The surface that the nanobody covers on its target, a histidine kinase from Pontibacter, is formed mainly by helices and mixes hydrophobic side chains with polar and charged ones. The sequence used may represent only one domain of the protein.

Target: MDVSQIDLQQLRVKHIFFKTKVRALLYGGTYDEALFSDKSPVTAWLNTTGKQRYAHYPETSELASLHQGLIILAQSLYRQYCSGNIEQAHEMLKDMDQQSERFLVLLSKVEQEVLGNTIAGADAR

Starting nanobody: QVQLQESGGGLVQPGGSLRLSCAASGSVFDILIMGWYRQVPGKERELVATILSNGDTLFADSARGRFTISRGNAKNTVYLQMNNLKPEDTAVYYCWSLLRSSDNFFTWGQGTQVTVSS

Predicted structure:
């Protein structure tokens, strides 16, 4: 497995972990302030690996913006849940799921573009 | 498609107030989140405040207690009321939105300059 496959798989795992922890909030899970903030592992990946190796793919900035939206949704979802607005918190989970699907689609697009550039670069030698 | 137009920036003395407006047009029912970021030259954009379609609001620590965010009667305009302004609030303020279903996830405004100087 090459470095780019490892890099992008790590981002995918971090995103899925984030999504899983958000869903858990509606079922008694712990609100992790670091996870649901700019200190998120997804944000950290985007600010290090993403900027260092993938900045020339415009999708990386879109992933960062989309993840910021996911953080905002998670914080609001938790606040609604704690305020007793359980039905609204579940509706927000649906919005979260939709935005998570957009994140995963965009990530897959980067994976395909990176694969295509790796093959093209080797051929261009 | 959603377009965002900011207004209300300007020069103000420390301790003063400004009210920023962001008018959304186009497919405004697709808007899930609206809010404000600001950028000081040489620094990353930072979140200031957001308002969600459900009316919930979030504030950065630097804005809490001094800024309020609200939505107009038609719900297509968002206001940022900034009180007790400090020189460190000097920045370009960008309206921002996350769209629920559009292929283009995000819309940014052009920005409006806020300058807090004596």

Numbering runs sequentially along each chain, without an antibody scheme. At the start, the binder's CDR1 lies against target residues I72, L73, D95 and Q99, its CDR2 against Q75, S76 and R79, and its CDR3 across a stretch that includes E62, S65, L66 and R102. All structures and effects described here are computed, with each design judged at its predicted interface, and none is measured. Every design is made from, and compared with, the best one so far, called the template. Mutations always refer to the binder.

The first design combines L32D in CDR1 with D56H in CDR2, and predicted affinity decreases sharply. In the template, L32 rests against the target's L73, D95 and Q99, while D56 makes a hydrogen bond to S76 and a salt bridge with R79. The variant cannot be placed reliably on the target. Putting a carboxylate near D95 and removing one from beside R79 are both plausible causes.

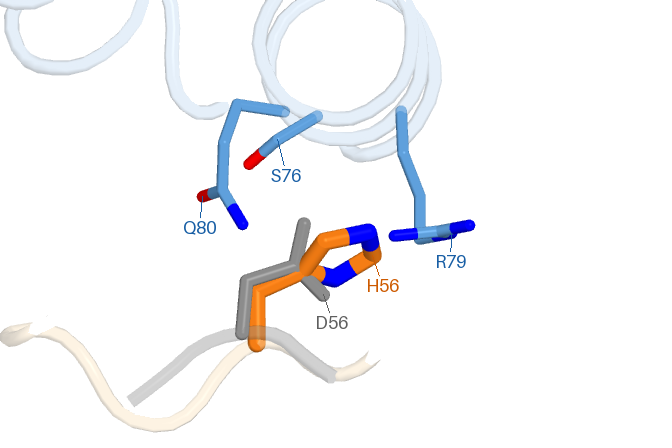
D56H near target S76, R79 and Q80, overlaid on the template's pose, with the old side chain gray, the new one orange and target residues blue. The close-ups each come from a single predicted structure, whose polar contacts are dashed; some don't hold up in repeat predictions, and the text doesn't count them.

L32I with L98R in CDR3 also scores far below the template. L98 normally sits against the target's G69 and Q99, and L32 shares the Q99 contact. No dependable binding mode emerges for the variant. A long, charged arginine may fit poorly into the leucine's space, although the branching of isoleucine could contribute too.

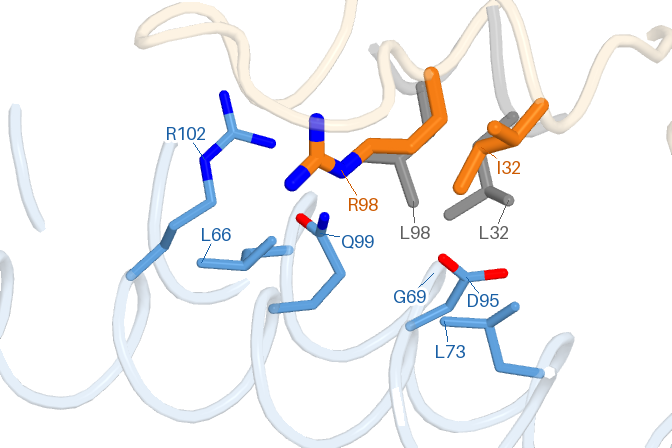
L98R and L32I on the template's pose, with target L66, G69, L73, D95, Q99 and R102.

With F105E in CDR3, computed binding goes down. The phenylalanine ring lies against the target's L66, R102 and L106, whereas glutamate only grazes R102. The binder's I33 also loses contact with L73, and its L52 with S76. A negative charge near an arginine apparently does not make up for a ring that covers leucines.

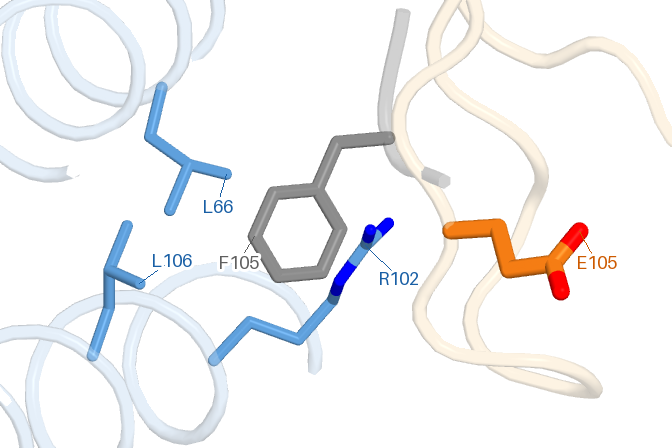
F105E beside target L66, R102 and L106.

N54K, in CDR2, is predicted to diminish binding. Asparagine only brushes the target's S76, Q80, Q88 and M92. Lysine reaches far enough to lie against Q88, but the salt bridge between binder D56 and target R79 disappears. The added positive charge may disturb that nearby pair.

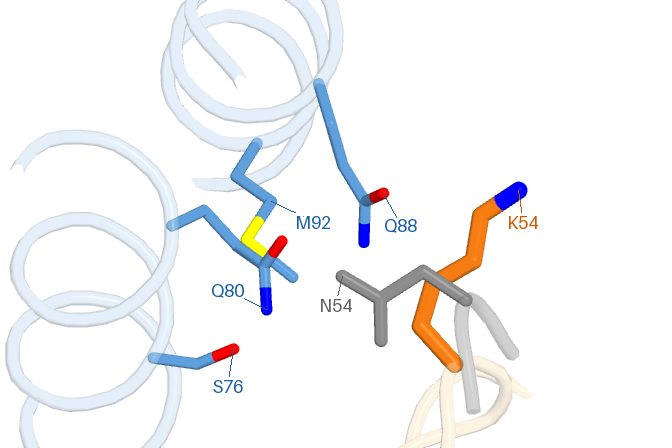
N54K among target S76, Q80, Q88 and M92.

The design carrying L98W is expected to be a weaker binder. Tryptophan keeps the leucine's contacts with target G69 and Q99 and adds L66, L70 and L73. The extra contacts do not explain the decline, though so large a ring may be hard to accommodate against the helix.

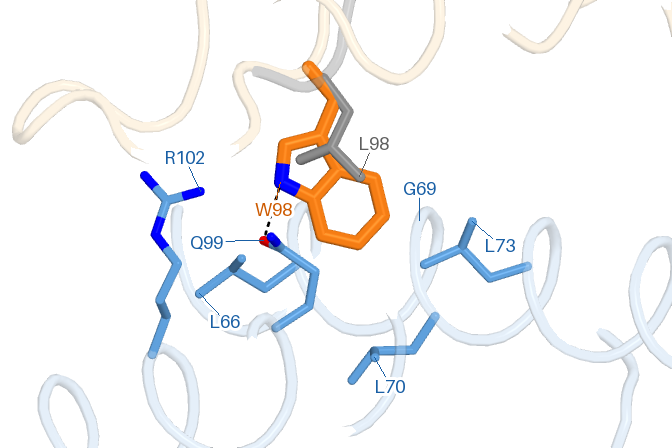
L98W with target L66, G69, L70, L73, Q99 and R102.

T57R in CDR2 leaves predicted affinity essentially unchanged, and the template is retained. The backbone hydrogen bond from T57 to the target's R79 gives way to a marginal contact, and binder F105 slips off L66. These losses carry no evident net cost, and the side chain at position 57 seems to contribute little.

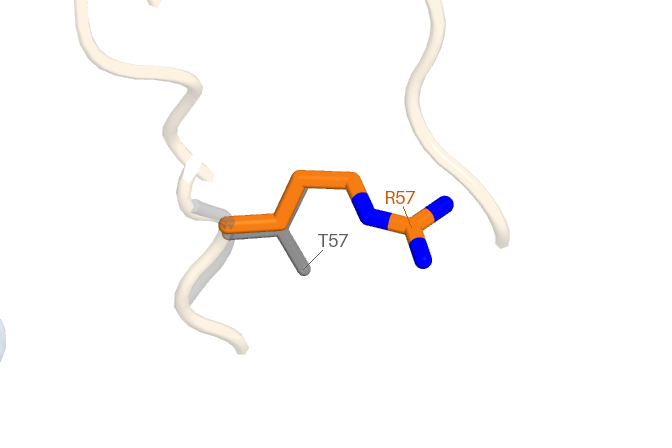
T57R, with no target residue near enough to be drawn.

For L32T together with L99I in CDR3, computed binding goes down steeply. Threonine offers less hydrophobic surface than L32 to the target's L73, D95 and Q99, and the branched isoleucine might distort the backbone through which L99 hydrogen bonds to R102. The modelled complex is too uncertain to test either idea.

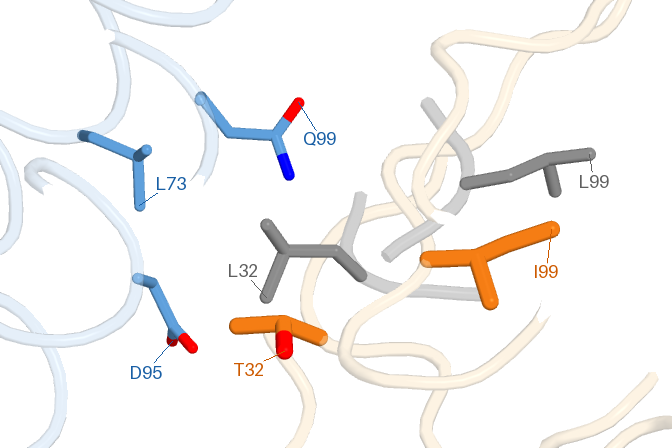
L32T and L99I, with target L73, D95 and Q99.

The pairing of L52R in CDR2 and S102T in CDR3 is expected to give a much weaker binder. In the template, L52 touches the target's S76, and the backbone of binder S102 hydrogen bonds to target R102. The variant has no trustworthy placement. Crowding by the arginine is one possibility, but the two mutations cannot be separated.

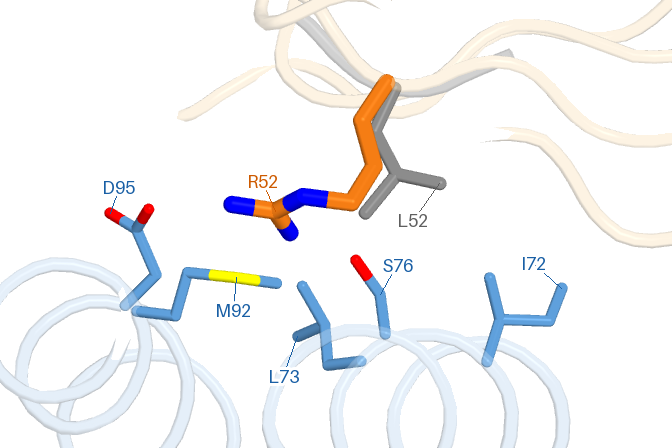
L52R superimposed on the template's pose, with target I72, L73, S76, M92 and D95.

F106D, in CDR3, is predicted to boost binding. The phenylalanine lies across the target's E62, S65 and L66, while aspartate concentrates on S65, touching it and forming a hydrogen bond. The gain comes even though binder L32 and I33 lose L73 and binder L52 loses S76. This partly polar patch seems to favor a hydrogen-bonding partner over a ring. The design becomes the template.

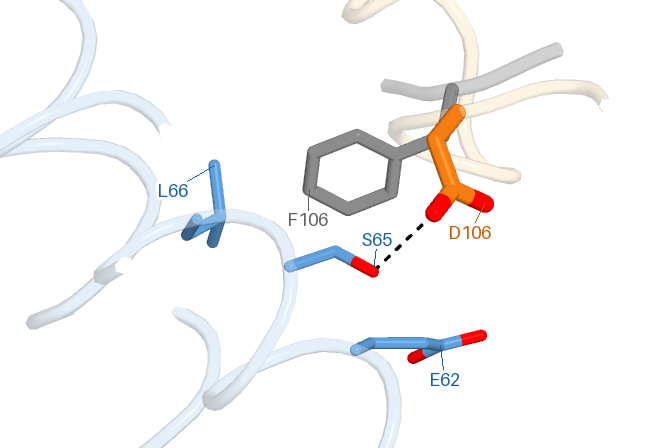
F106D next to target E62, S65 and L66.

When L52T and S102G are added, predicted affinity increases. L52, which rests on the target's I72 in this template, becomes a threonine that only skims I72 and S76. Glycine preserves the backbone hydrogen bond to target R102, so that bond needs no side chain. Binder I33 regains L73, while D56 loses its salt bridge with R79. Smaller residues may let the loops settle better, but neither mutation can be credited alone. Both are carried forward.

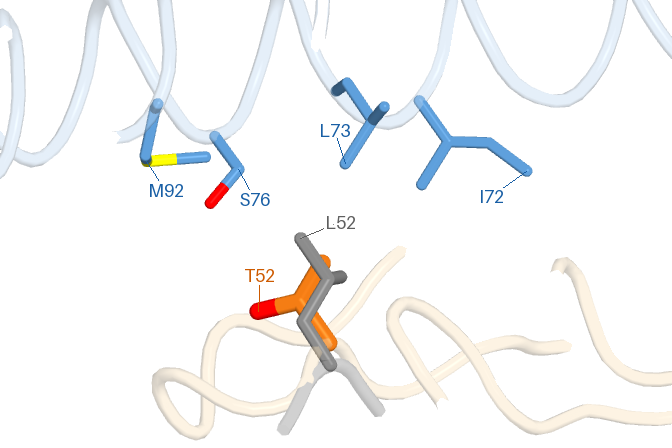
L52T with target I72, L73, S76 and M92.

L32I combined with T57I scores below the new template. Isoleucine at position 32 keeps the target's Q99 but loses D95, and binder L98 gains a contact with Q99. I57 retains the backbone hydrogen bond to R79. Since position 57 tolerated arginine, the altered shape at 32 is the likelier cause, although it is not tested alone.

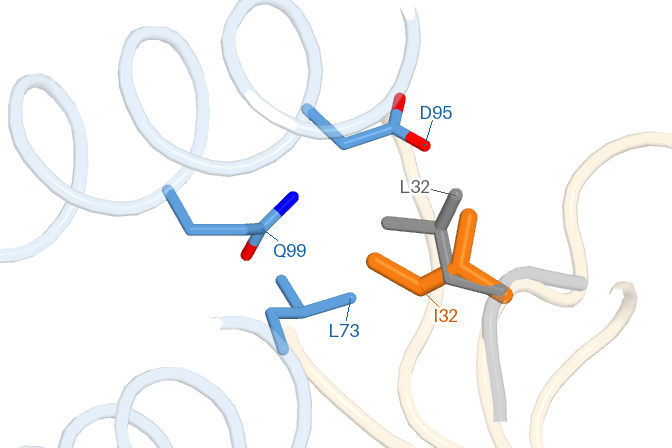
L32I beside target L73, D95 and Q99.

With D106Q, computed binding goes up. In the template the aspartate now makes only glancing contact with the target's S65. The longer, neutral glutamine hydrogen bonds to both S65 and the backbone of E62, probably helped by its reach and by an amide that can donate hydrogen bonds. Framework residue Y37 of the binder also settles against S65 and Q68, hydrogen bonding to the latter. CDR2 gives up the T50 contact with I72 and the hydrogen bonds from D56 to Q80 and from T57 to R79. This design takes over as the template.

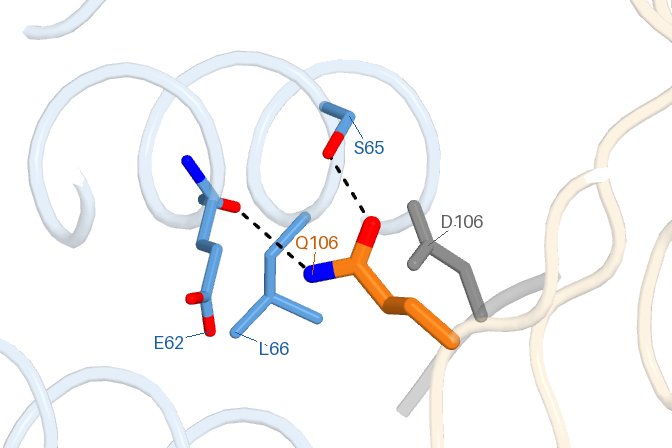
D106Q with target E62, S65 and L66.

L32G is expected to make a weaker binder. The leucine's contacts with target D95 and Q99 vanish, and glycine forms no lasting replacement. Binder Y37 also lets go of Q68, and R100 loses its backbone hydrogen bond to Q98. This single mutation suggests that the leucine helps to seat the binder beyond its immediate neighbors.

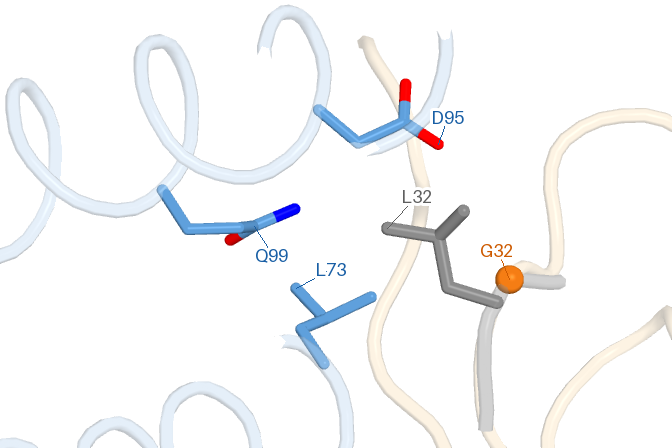
L32G near target L73, D95 and Q99.

The F105Y design scores level with the template and is not adopted. Tyrosine lies against the target's L66 and R102 just as phenylalanine does, although binder L99 loses a backbone hydrogen bond to Q99. Set beside the glutamate result, this suggests that the ring matters and the hydroxyl adds little.

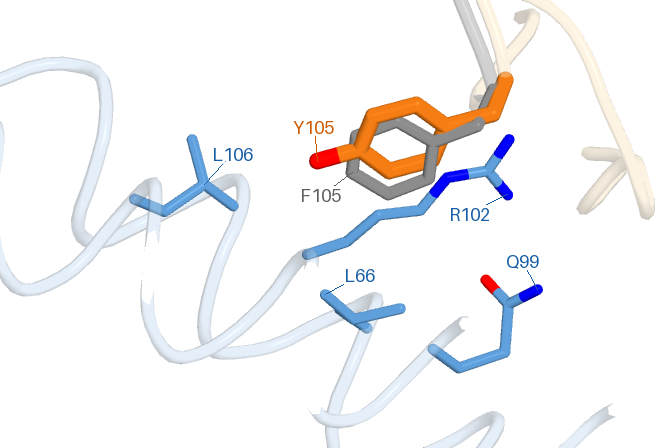
F105Y with target L66, Q99, R102 and L106.

Predicted affinity decreases with L98Q. Glutamine trades the leucine's packing against target L66 and Q99 for a hydrogen bond to Q99. The binder recovers the T50 contact with I72 and backbone hydrogen bonds from T57 to R79 and R100 to Q99, but Y37 leaves S65 and Q68. As tryptophan also fared poorly here, the site appears to select for both moderate size and nonpolar character.

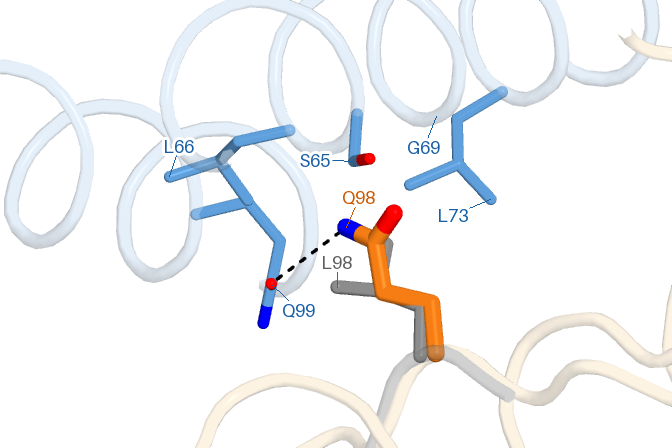
L98Q among target S65, L66, G69, L73 and Q99.

I33N, in CDR1, is predicted to diminish binding. Isoleucine covers the target's G69, I72 and L73, a nonpolar patch with which asparagine makes only faint contact. CDR3 shifts as well: L98 moves from L66 and Q99 to G69, and Q106 loses its bond to the E62 backbone. New contacts from binder R100 to Q99 and F105 to E62 apparently cannot offset the lost hydrophobic cover.

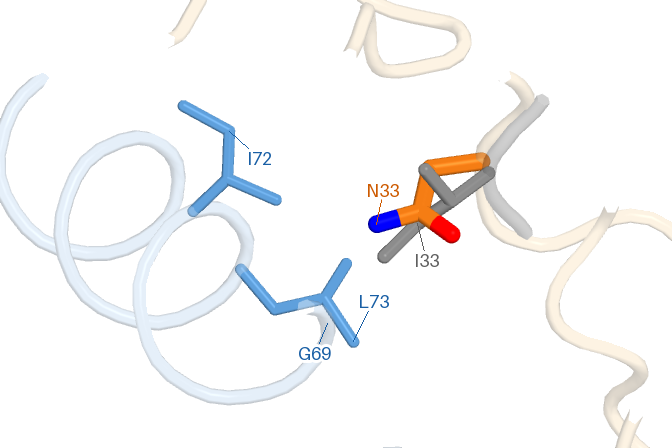
I33N against target G69, I72 and L73.

The CDR3 pair D103T and Q106T scores below the template. Position 103 has no persistent contact with the target before or after. Threonine at 106 loses the hydrogen bonds to E62 and S65, and binder Y37 separates from S65 and Q68, while T50, T57 and L98 pick up contacts with I72, R79 and G69, respectively. Threonine is probably too short to replace glutamine, though an indirect effect of D103T remains possible.

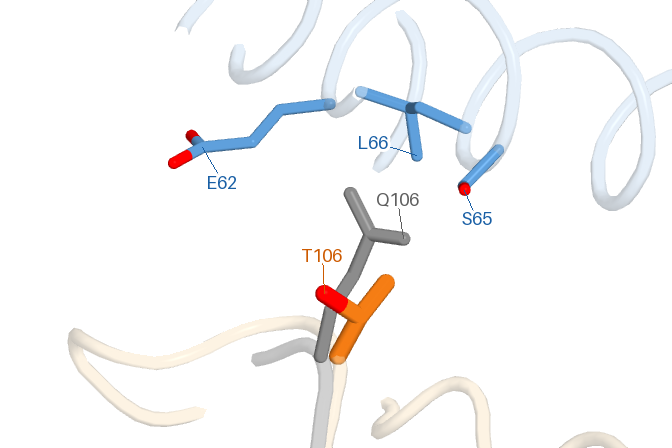
Q106T beside target E62, S65 and L66.

With T50R in CDR2, computed binding goes down. Threonine scarcely reaches the target's I72, whereas arginine lies along Q68 and I72, hydrogen bonds to the Q68 backbone and forms a salt bridge with D38. Binder D61 no longer sits close to the like-charged D38, and F105 gains E62. However, binder Y37 loses S65 and L98 loses L66. The bulky arginine may unseat this packing, but the contacts alone do not clearly account for the result.

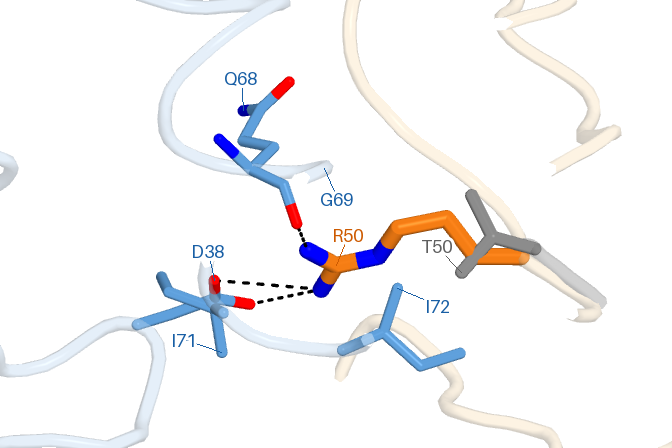
T50R with target D38, Q68, G69, I71 and I72.

The best design overall is the template established by D106Q. It differs from the start by L52T, S102G and F106Q, has a confidently modelled interface, and is expected to be a much stronger binder.

Final nanobody: QVQLQESGGGLVQPGGSLRLSCAASGSVFDILIMGWYRQVPGKERELVATITSNGDTLFADSARGRFTISRGNAKNTVYLQMNNLKPEDTAVYYCWSLLRSGDNFQTWGQGTQVTVSS

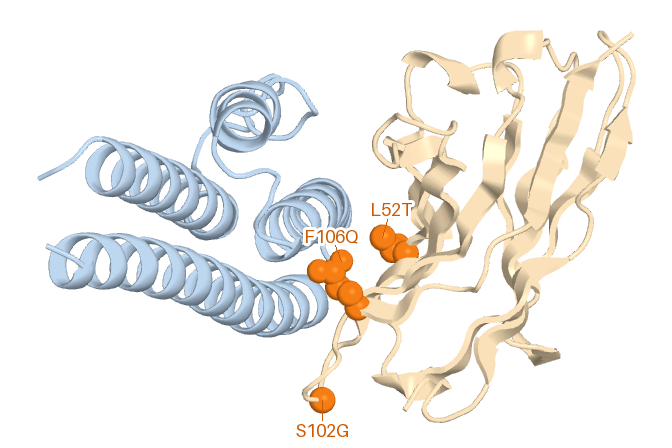
The whole final complex, with the target pale blue, the binder pale orange and the side chains that differ from the start as orange spheres.

On this target, the predictions favor well-fitted hydrophobic residues bordered by polar contacts. The binder's I33 covers target G69, I72 and L73, its L32 meets D95 and Q99, and its L98 meets L66 and Q99, and aliphatic side chains of these sizes are preferred. Position 105 does best with an aromatic ring, phenylalanine or tyrosine, against L66 and R102. Position 106 favors a polar residue long enough to bond to S65 and the E62 backbone, with glutamine the best of those tried. Small residues at 52 and 102 are favored as a pair, and position 57 tolerates arginine.

The final model also contains salt bridges from binder E44, D56 and R100 to target K51, R79 and D95, respectively, CDR3 backbone hydrogen bonds to R102, and Y37 against S65 and Q68, though their separate contributions are untested. The predictions disfavor removing the side chain at 32, polar replacements at 33 or 98, tryptophan at 98, glutamate at 105, and long basic residues at 50 or 54, even where such changes create new contacts.